# An antibody Fv against a DUF4258 domain-containing protein

The target was a DUF4258 domain-containing protein from a Candidatus Pacearchaeota archaeon.

Target (residues unprefixed): MKIILTQHVKEQMEERGISEDEIINTIKYPENTRKIDELYYAQKKTAQGTIEVVYEKQSYIKVITVYPL

Starting Fv (heavy H:, light L:, each numbered sequentially): VH: QVQLQESGPGLVKPSETLSLTCTVSGGSIDIHPWSWIRQPPGKGLEWIGYILNPEYTKYNPSLKSRVTISVDTAKNQFSLNLNSVTAADTAVYYCARLDIRVNSSGVYTFVMDVWGQGTPVTVSS VL: DIVMTQSPLSLPVTPGEPASMSCRSSQSLVDSEGNTYLDWYLQKPGQSPQLLIYLVSNRASGVSDRFSGSGSGTNFTLKISRVEAEDVGVYYCMQLLQLPRTFGPGTKVDIK

A model of the two together, with the target as the first chain:
């Protein structure tokens, strides 16, 4: 499954201290996932706290935003 | 209390660009998706699109080649640009806030819970 | 695009009486998890639209319990148990199962 990170998300990752591996693991192995209309909101606890990854799912996964909870 | 107000020229010449701004007061633009909707005279509602963040927008395919929705967080505003207008683009244009609702079964959705008052736009030479 | 239709297009009502209107979609509004995506908006004369019902049957904040929504698949109903003068306006259903969001043509409710 191809996962795409936009420049906006890459800026959020650096600003918020969230790694690509944490995003990928949250999408692949979430502790909680909810769908809001066409968007998916996945959550996973990391060493630095719980993060939420928002993504769109098509033939690939486009990560839209990521933030700590 | 969050309020939305559309602004922009009420008359636009054919082939030109329609530019509208929605000013958000009483709340932050950062934490919601935002939408534009229009209503031709005497007709029903047409969804134009929404913006979640500067790199994530969704547009009605009927308008996709001509429409841009953008956000200006410093001014607490979001905007609509519609290129190459014709008489068919004459309508009242509404901006709206999207917000999350959940039903008793735990299903989530975005609703358009706050709307602007609407701004009439006529496309005429 | 999912085409939404509504009937009747014009609904004359008598205050104190019940009223009912239909909304139909060109395809099922049910997603792969069994959830149904249909909202109702009311546009009172001279006003912008306002949310009335979300996810088929859930009243928005401040909406009277005289309003109820129901339905499944492609067939949806909005009911007003006792019509009041402030209920006058155009009632739009909207599907949000997929993009673009599409509205029905509206049912215009007016006092006889």
């Amino acid at each position: 499954m191809k996962i795409i990170l936009t420049q906006h998300v890459k800026e959020q990752m650096e600003e918020r201290g969230i790694s690509e591996d944490e995003i990928i693991n949250t999408i692949k192995y979430p502790e909680n996932t909810r769908k809001i209309d066409e968007l998916y909101y996945a959550q996973k606890k990391t060493a630095q706290g719980t993060i939420e990854v928002v993504y769109e799912k098509q033939s690939y996964i486009k990560v839209i935003t990521v933030y700590p909870l | 209390q969050v309020q939305l107000q559309e602004s922009g020229p009420g008359l636009v010449k054919p082939s030109e660009t329609l530019s509208l701004t929605c000013t958000v007061s009483g709340g932050s633009i950062d934490i919601h998706p935002w939408s534009w909707i229009r209503q031709p005279p005497g007709k029903g509602l047409e969804w134009i699109g929404y913006i979640l963040n500067p790199e994530y927008t969704k547009y009605n395919p009927s308008l996709k080649s001509r429409v841009t929705i953008s956000v200006d967080t410093a001014k607490n505003q979001f905007s609509l640009n519609l290129n190459s207008v014709t008489a068919a683009d004459t309508a009242v244009y509404y901006c709206a806030r999207l917000d999350i609702r959940v039903n008793s079964s735990g299903v989530y959705t975005f609703v358009m819970d706050v709307w602007g008052q609407g701004t009439p736009v006529t496309v005429s030479s | 695009d999912i085409v939404m239709t509504q009937s009747p297009l014009s609904l004359p009502v008598t205050p104190g009486e019940p009223a009912s209107m239909s909304c139909r979609s060109s395809q099922s509004l049910v997603d792969s998890e069994g959830n149904t995506y249909l909202d109702w908006y009311l546009q009172k004369p001279g006003q912008s639209p306002q949310l009335l019902i979300y996810l088929v049957s859930n009243r928005a904040s401040g909406v009277s319990d005289r309003f109820s929504g129901s339905g499944s698949g492609t067939n949806f109903t909005l009911k007003i148990s006792r019509v009041e003068a402030e209920d006058v306006g155009v009632y739009y259903c909207m599907q949000l199962l997929q993009l673009p969001r599409t509205f029905g043509p509206g049912t215009k409710v007016d006092i006889k």

All structures and binding effects here were computed and would need confirming by experiment.

## 1. H:P54->A, L:D31->L and L:R101->K

This mutant came out behind the starting design in the prediction. Leucine at L:31 replaced a salt bridge to K35 with packing, and lysine at L:101 paired with D37 but no longer E38. H:A54 lost proline's faint contact with H8. Weaker charge pairing may explain the loss, and the start remained the reference.

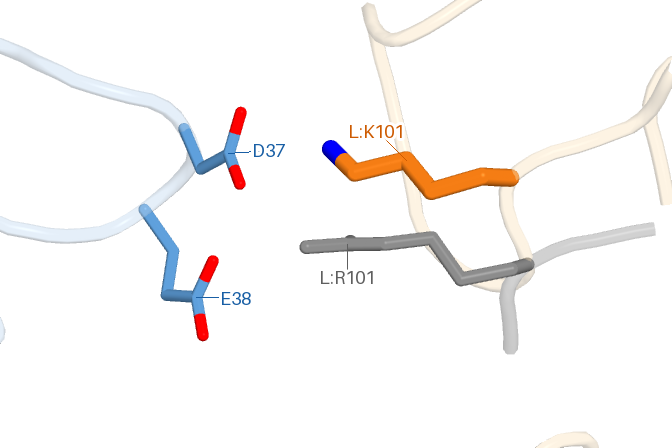
L:R101->K beside D37 and E38, with the old side chain gray, the new orange and target residues blue. In every panel, a dashed line is a polar contact in that particular model; some don't hold up in repeat predictions, and the text doesn't count them.

## 2. H:P54->K

This substitution was predicted to be helpful and entered the reference. Proline had only grazed the helical H8, whereas lysine packed against it. Neighbouring H:N53 gained hydrogen bonds to H8, Q12 and T65, suggesting that a longer, more flexible residue seated CDR-H2 better.

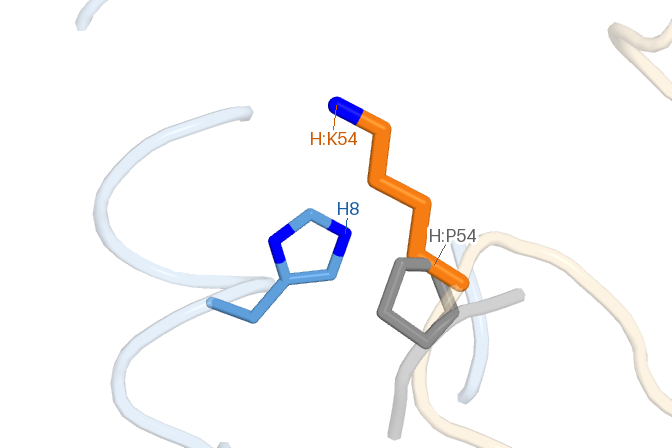
H:P54->K beside H8.

## 3. H:Y50->R, H:Y56->L and H:Y108->V

The mutant was far inferior by the score. No reliable binding pose emerged. H:Y50 had hydrogen-bonded to E38, H:Y56 had covered L39, E56 and I64, and H:Y108 had lain against R34 and I36. Losing these broad rings probably removed much support, though no single substitution could be blamed.

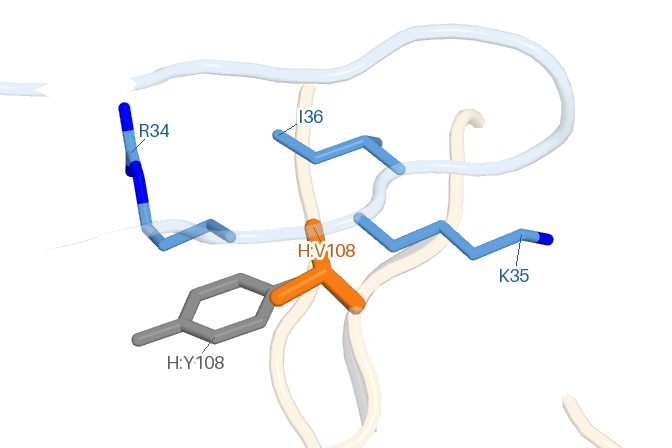
H:Y108->V, laid onto the reference pose, with R34, K35 and I36.

## 4. H:P33->L, H:F110->Y and L:R101->K

Together these were predicted to be advantageous, and all were carried forward. In CDR-H3, tyrosine kept phenylalanine's packing on I36, D37 and Y41 and added hydrogen bonds to Y41 and the I36 backbone. L:101 still paired with D37, H:33 remained without steady contact, and H:D30 gained a salt bridge to R16. The new hydroxyl was a plausible contributor but was not tested alone.

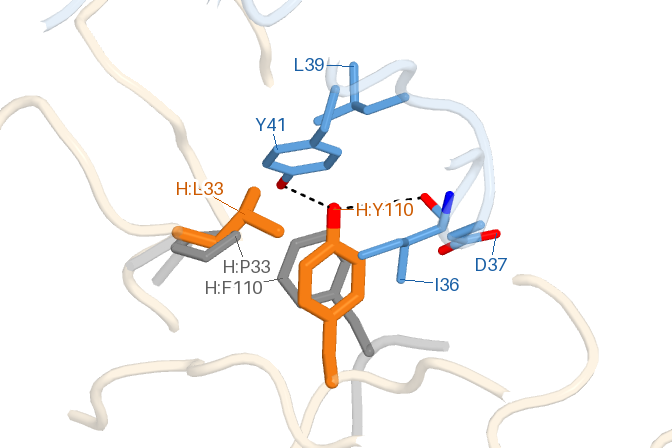
H:F110->Y and H:P33->L with I36, D37, L39 and Y41.

## 5. H:L52->N

This change was predicted to be severely damaging. Leucine had packed against the strand residues I64 and T65, and with asparagine the complex could not be placed confidently. A polar amide was probably a poor substitute at this hydrophobic contact.

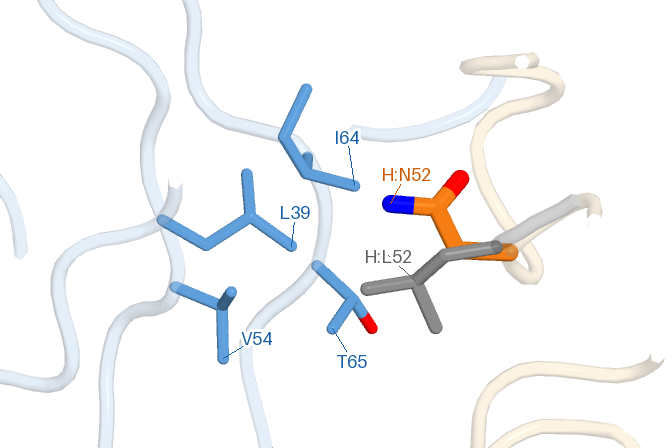
H:L52->N, laid onto the reference pose, with L39, V54, I64 and T65.

## 6. H:W34->L and L:E33->K

The pair came out ahead in the prediction and joined the reference. Neither position touched the target steadily before or after, and H:N53 lost its hydrogen bond to T65. The contacts did not explain the gain.

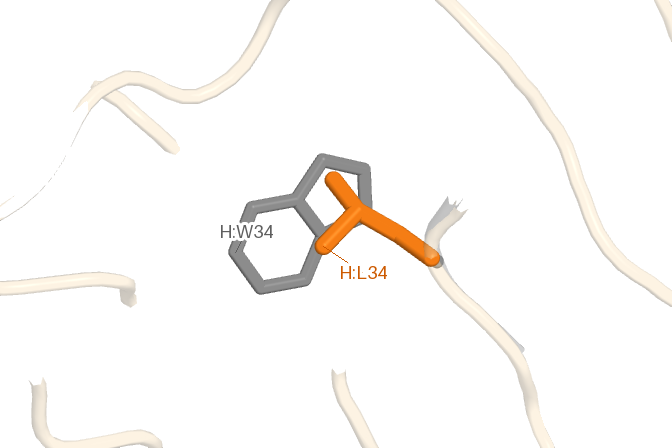
H:W34->L, with no target residue close enough to draw.

## 7. H:E55->N

The substitution was predicted to be harmful. Glutamate had formed a salt bridge with K62, hydrogen-bonded to T6 and packed against T6, H8, V9, K62 and I64. Shorter, neutral asparagine kept only backbone bonding to K62 and packing on K62 and I64. Both reach and charge seemed to matter.

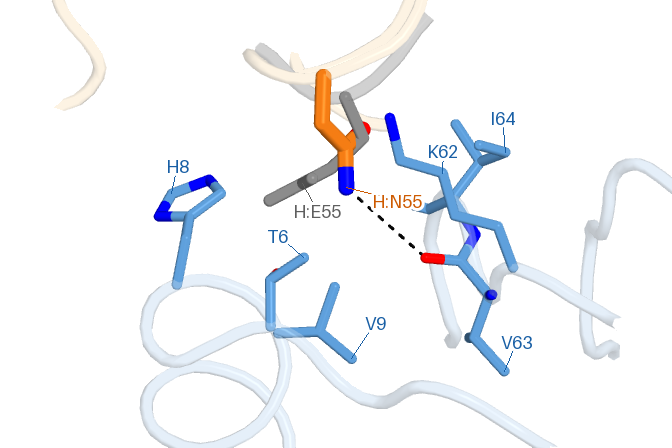
H:E55->N with T6, H8, V9, K62, V63 and I64.

## 8. H:D30->L and L:L96->K

This mutant fell far behind in the prediction. In CDR-H1, aspartate had paired with R16 and hydrogen-bonded to Q12 and, through its backbone, T65; leucine made no lasting contact. L:96 merely brushed D37 in either form. The detachment of H:30 was a plausible cause, although the light-chain lysine could have contributed.

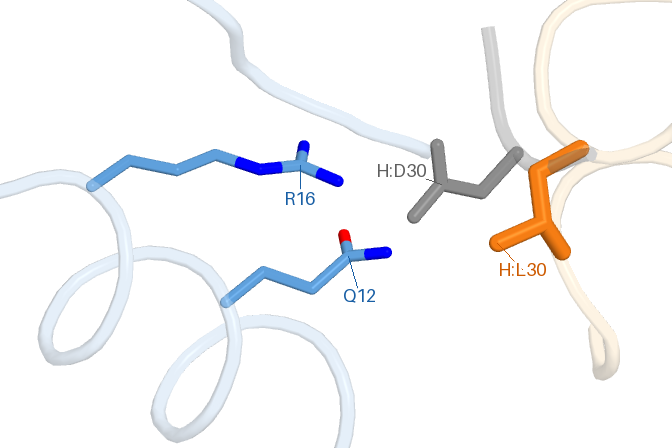
H:D30->L beside Q12 and R16.

## 9. H:K54->P, H:Y110->F and L:K101->R

These reversions were predicted to be strongly harmful. Proline again scarcely reached H8, and phenylalanine packed on I36 and Y41 without tyrosine's hydrogen bonds. Arginine preserved the D37 salt bridge, pointing to the heavy-chain changes as the likelier causes.

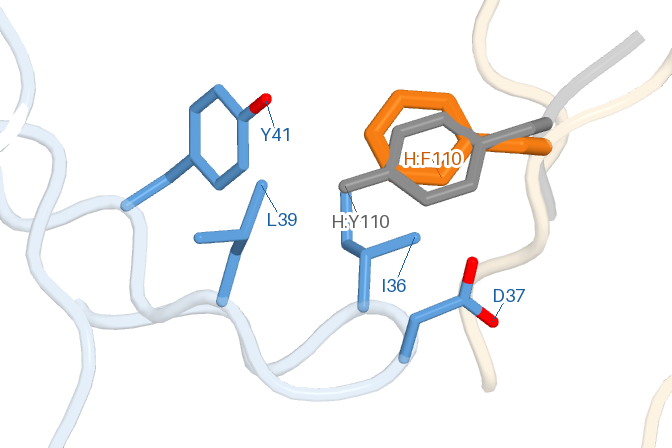
H:Y110->F with I36, D37, L39 and Y41.

## 10. H:I100->D, H:Y108->E and H:Y110->L

By the score, this mutant was greatly inferior. Both new acids formed salt bridges with R34, but H:100 lost its packing on I36 and Y41, H:108 left I36, and H:L110 touched only I36. Exposed charge pairs apparently could not compensate for uncovering this hydrophobic patch.

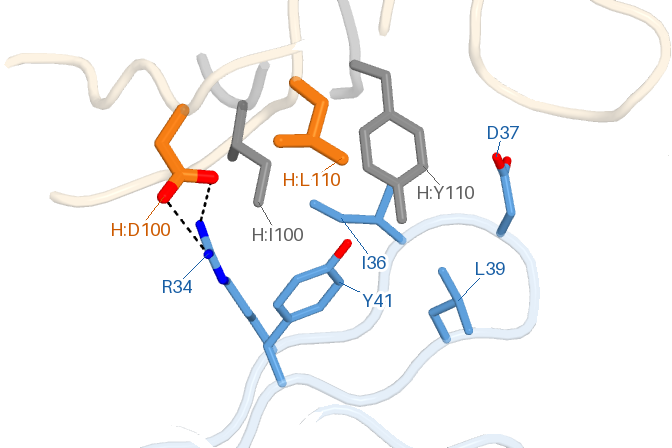
H:Y110->L and H:I100->D with R34, I36, D37, L39 and Y41.

## 11. H:K58->R

The exchange was predicted to be harmless, with no clear gain, so the reference kept lysine. Arginine retained the salt bridge to E38 and added another to E56. The extra pairing may have been offset by the cost of shedding water.

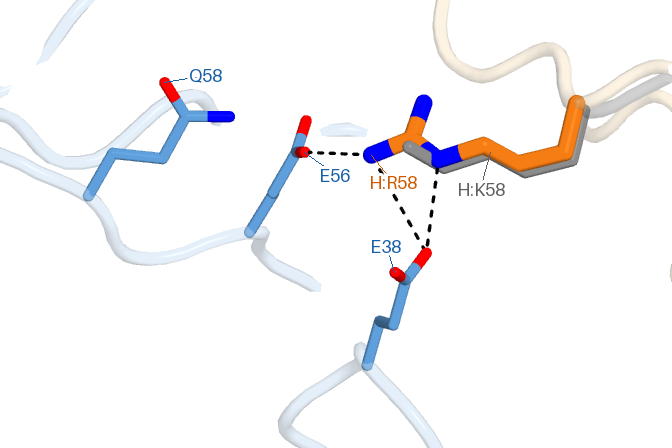
H:K58->R with the target's E38, E56 and Q58.

## 12. H:K54->P, H:Y110->R and L:K101->R

The combination was predicted to be highly damaging. H:R110 paired with D37, packed on I36 and hydrogen-bonded to Y41, but lost tyrosine's packing on D37 and Y41 and its bond to the I36 backbone. L:101 held D37, while proline largely withdrew from H8. As in mutant 9, H:D30 lost its bonds to Q12 and T65, so the shared substitutions may have borne part of the blame.

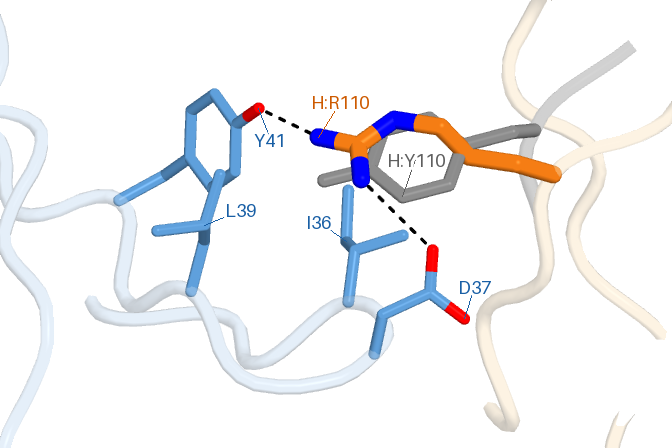
H:Y110->R with I36, D37, L39 and Y41.

## 13. H:I31->L and H:Y110->L

This pair was inferior by the score. H:31 packed on Y67 as either isomer, whereas leucine at H:110 kept I36 but gave up D37, Y41 and the hydrogen bonds. Loss of the tyrosine was therefore the more likely cause.

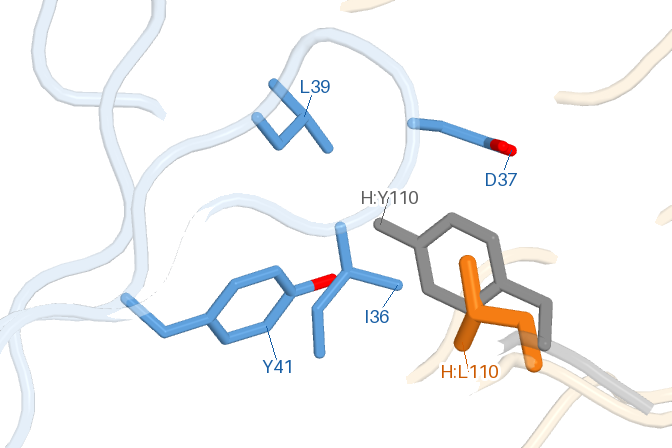
H:Y110->L with I36, D37, L39 and Y41.

## 14. H:E55->K

The charge reversal came out far behind in the prediction. Lysine lost glutamate's network around T6 and K62 and only skimmed H8. Repulsion from K62 would explain why the penalty was larger than with neutral asparagine.

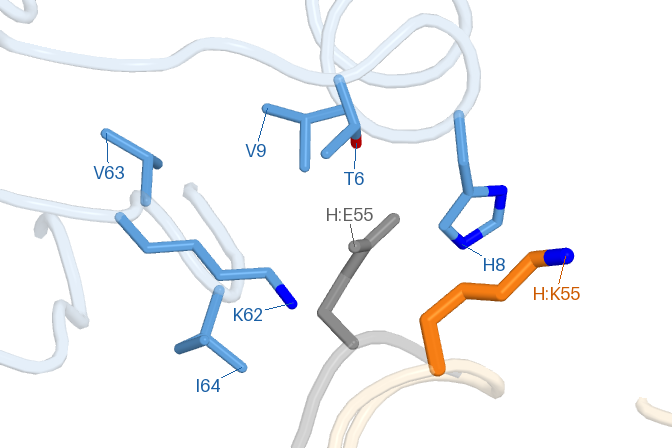
H:E55->K with T6, H8, V9, K62, V63 and I64.

## 15. H:D30->F, H:Y56->F and H:K58->Q

These substitutions were predicted to be tolerated, leaving the reference unchanged. H:F30 traded polar side-chain contacts for packing on R16 and Y67 and kept the backbone bond to T65. Unlike leucine, the ring stayed engaged, suggesting that an acid was not essential there. H:F56 lost its hydrogen bond to E38 but preserved its packing, and H:Q58 replaced the E38 salt bridge with a hydrogen bond.

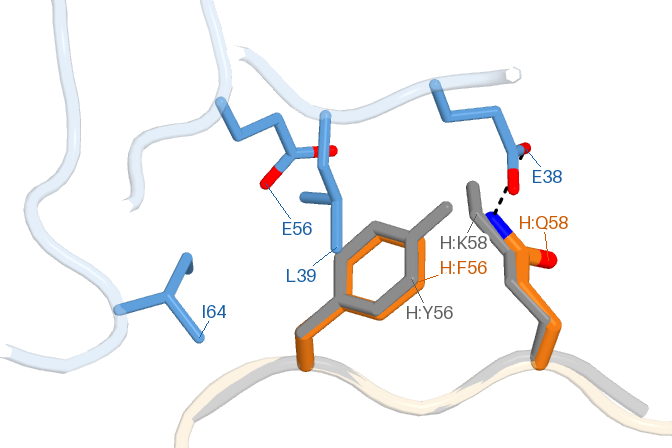
H:Y56->F and H:K58->Q with E38, L39, E56 and I64.

## What the predictions favored

Mutant 6 was the best design, far superior to the start by the score and with a confidently modelled interface. It carried H:P33->L, H:W34->L, H:P54->K, H:F110->Y, L:E33->K and L:R101->K.

Final Fv: VH: QVQLQESGPGLVKPSETLSLTCTVSGGSIDIHLLSWIRQPPGKGLEWIGYILNKEYTKYNPSLKSRVTISVDTAKNQFSLNLNSVTAADTAVYYCARLDIRVNSSGVYTYVMDVWGQGTPVTVSS VL: DIVMTQSPLSLPVTPGEPASMSCRSSQSLVDSKGNTYLDWYLQKPGQSPQLLIYLVSNRASGVSDRFSGSGSGTNFTLKISRVEAEDVGVYYCMQLLQLPKTFGPGTKVDIK

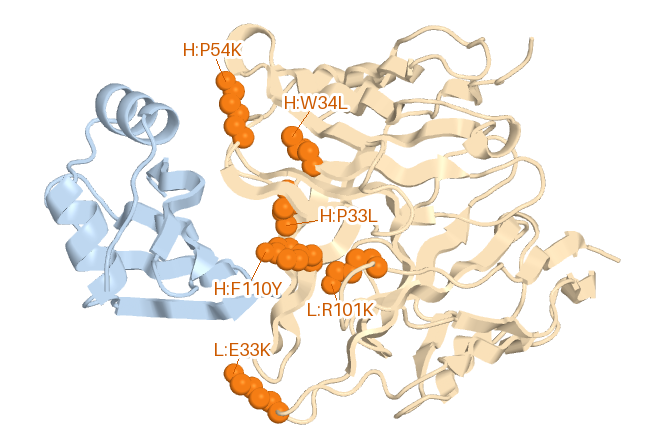
The final complex, with the target pale blue, the binder pale orange and side chains differing from the start as orange spheres.

The clearest preferences, from single substitutions, lay in CDR-H2: hydrophobic leucine at H:52 against I64 and T65, lysine over proline at H:54 beside H8, and glutamate at H:55 between T6 and K62.

Combined substitutions suggested keeping an aromatic ring at H:56 over L39 and I64, and covering the I36 and Y41 patch with H:I100, H:Y108 and H:Y110, whose hydroxyl added hydrogen bonds. The acidic D37 and E38 loop accepted lysine or arginine at L:101 and H:58. Near R16, H:30 accommodated aspartate or, alongside other changes, phenylalanine.

The predictions argued against a polar amide at H:52, a neutral amide or especially a positive charge at H:55, and trading CDR-H3 packing for salt bridges.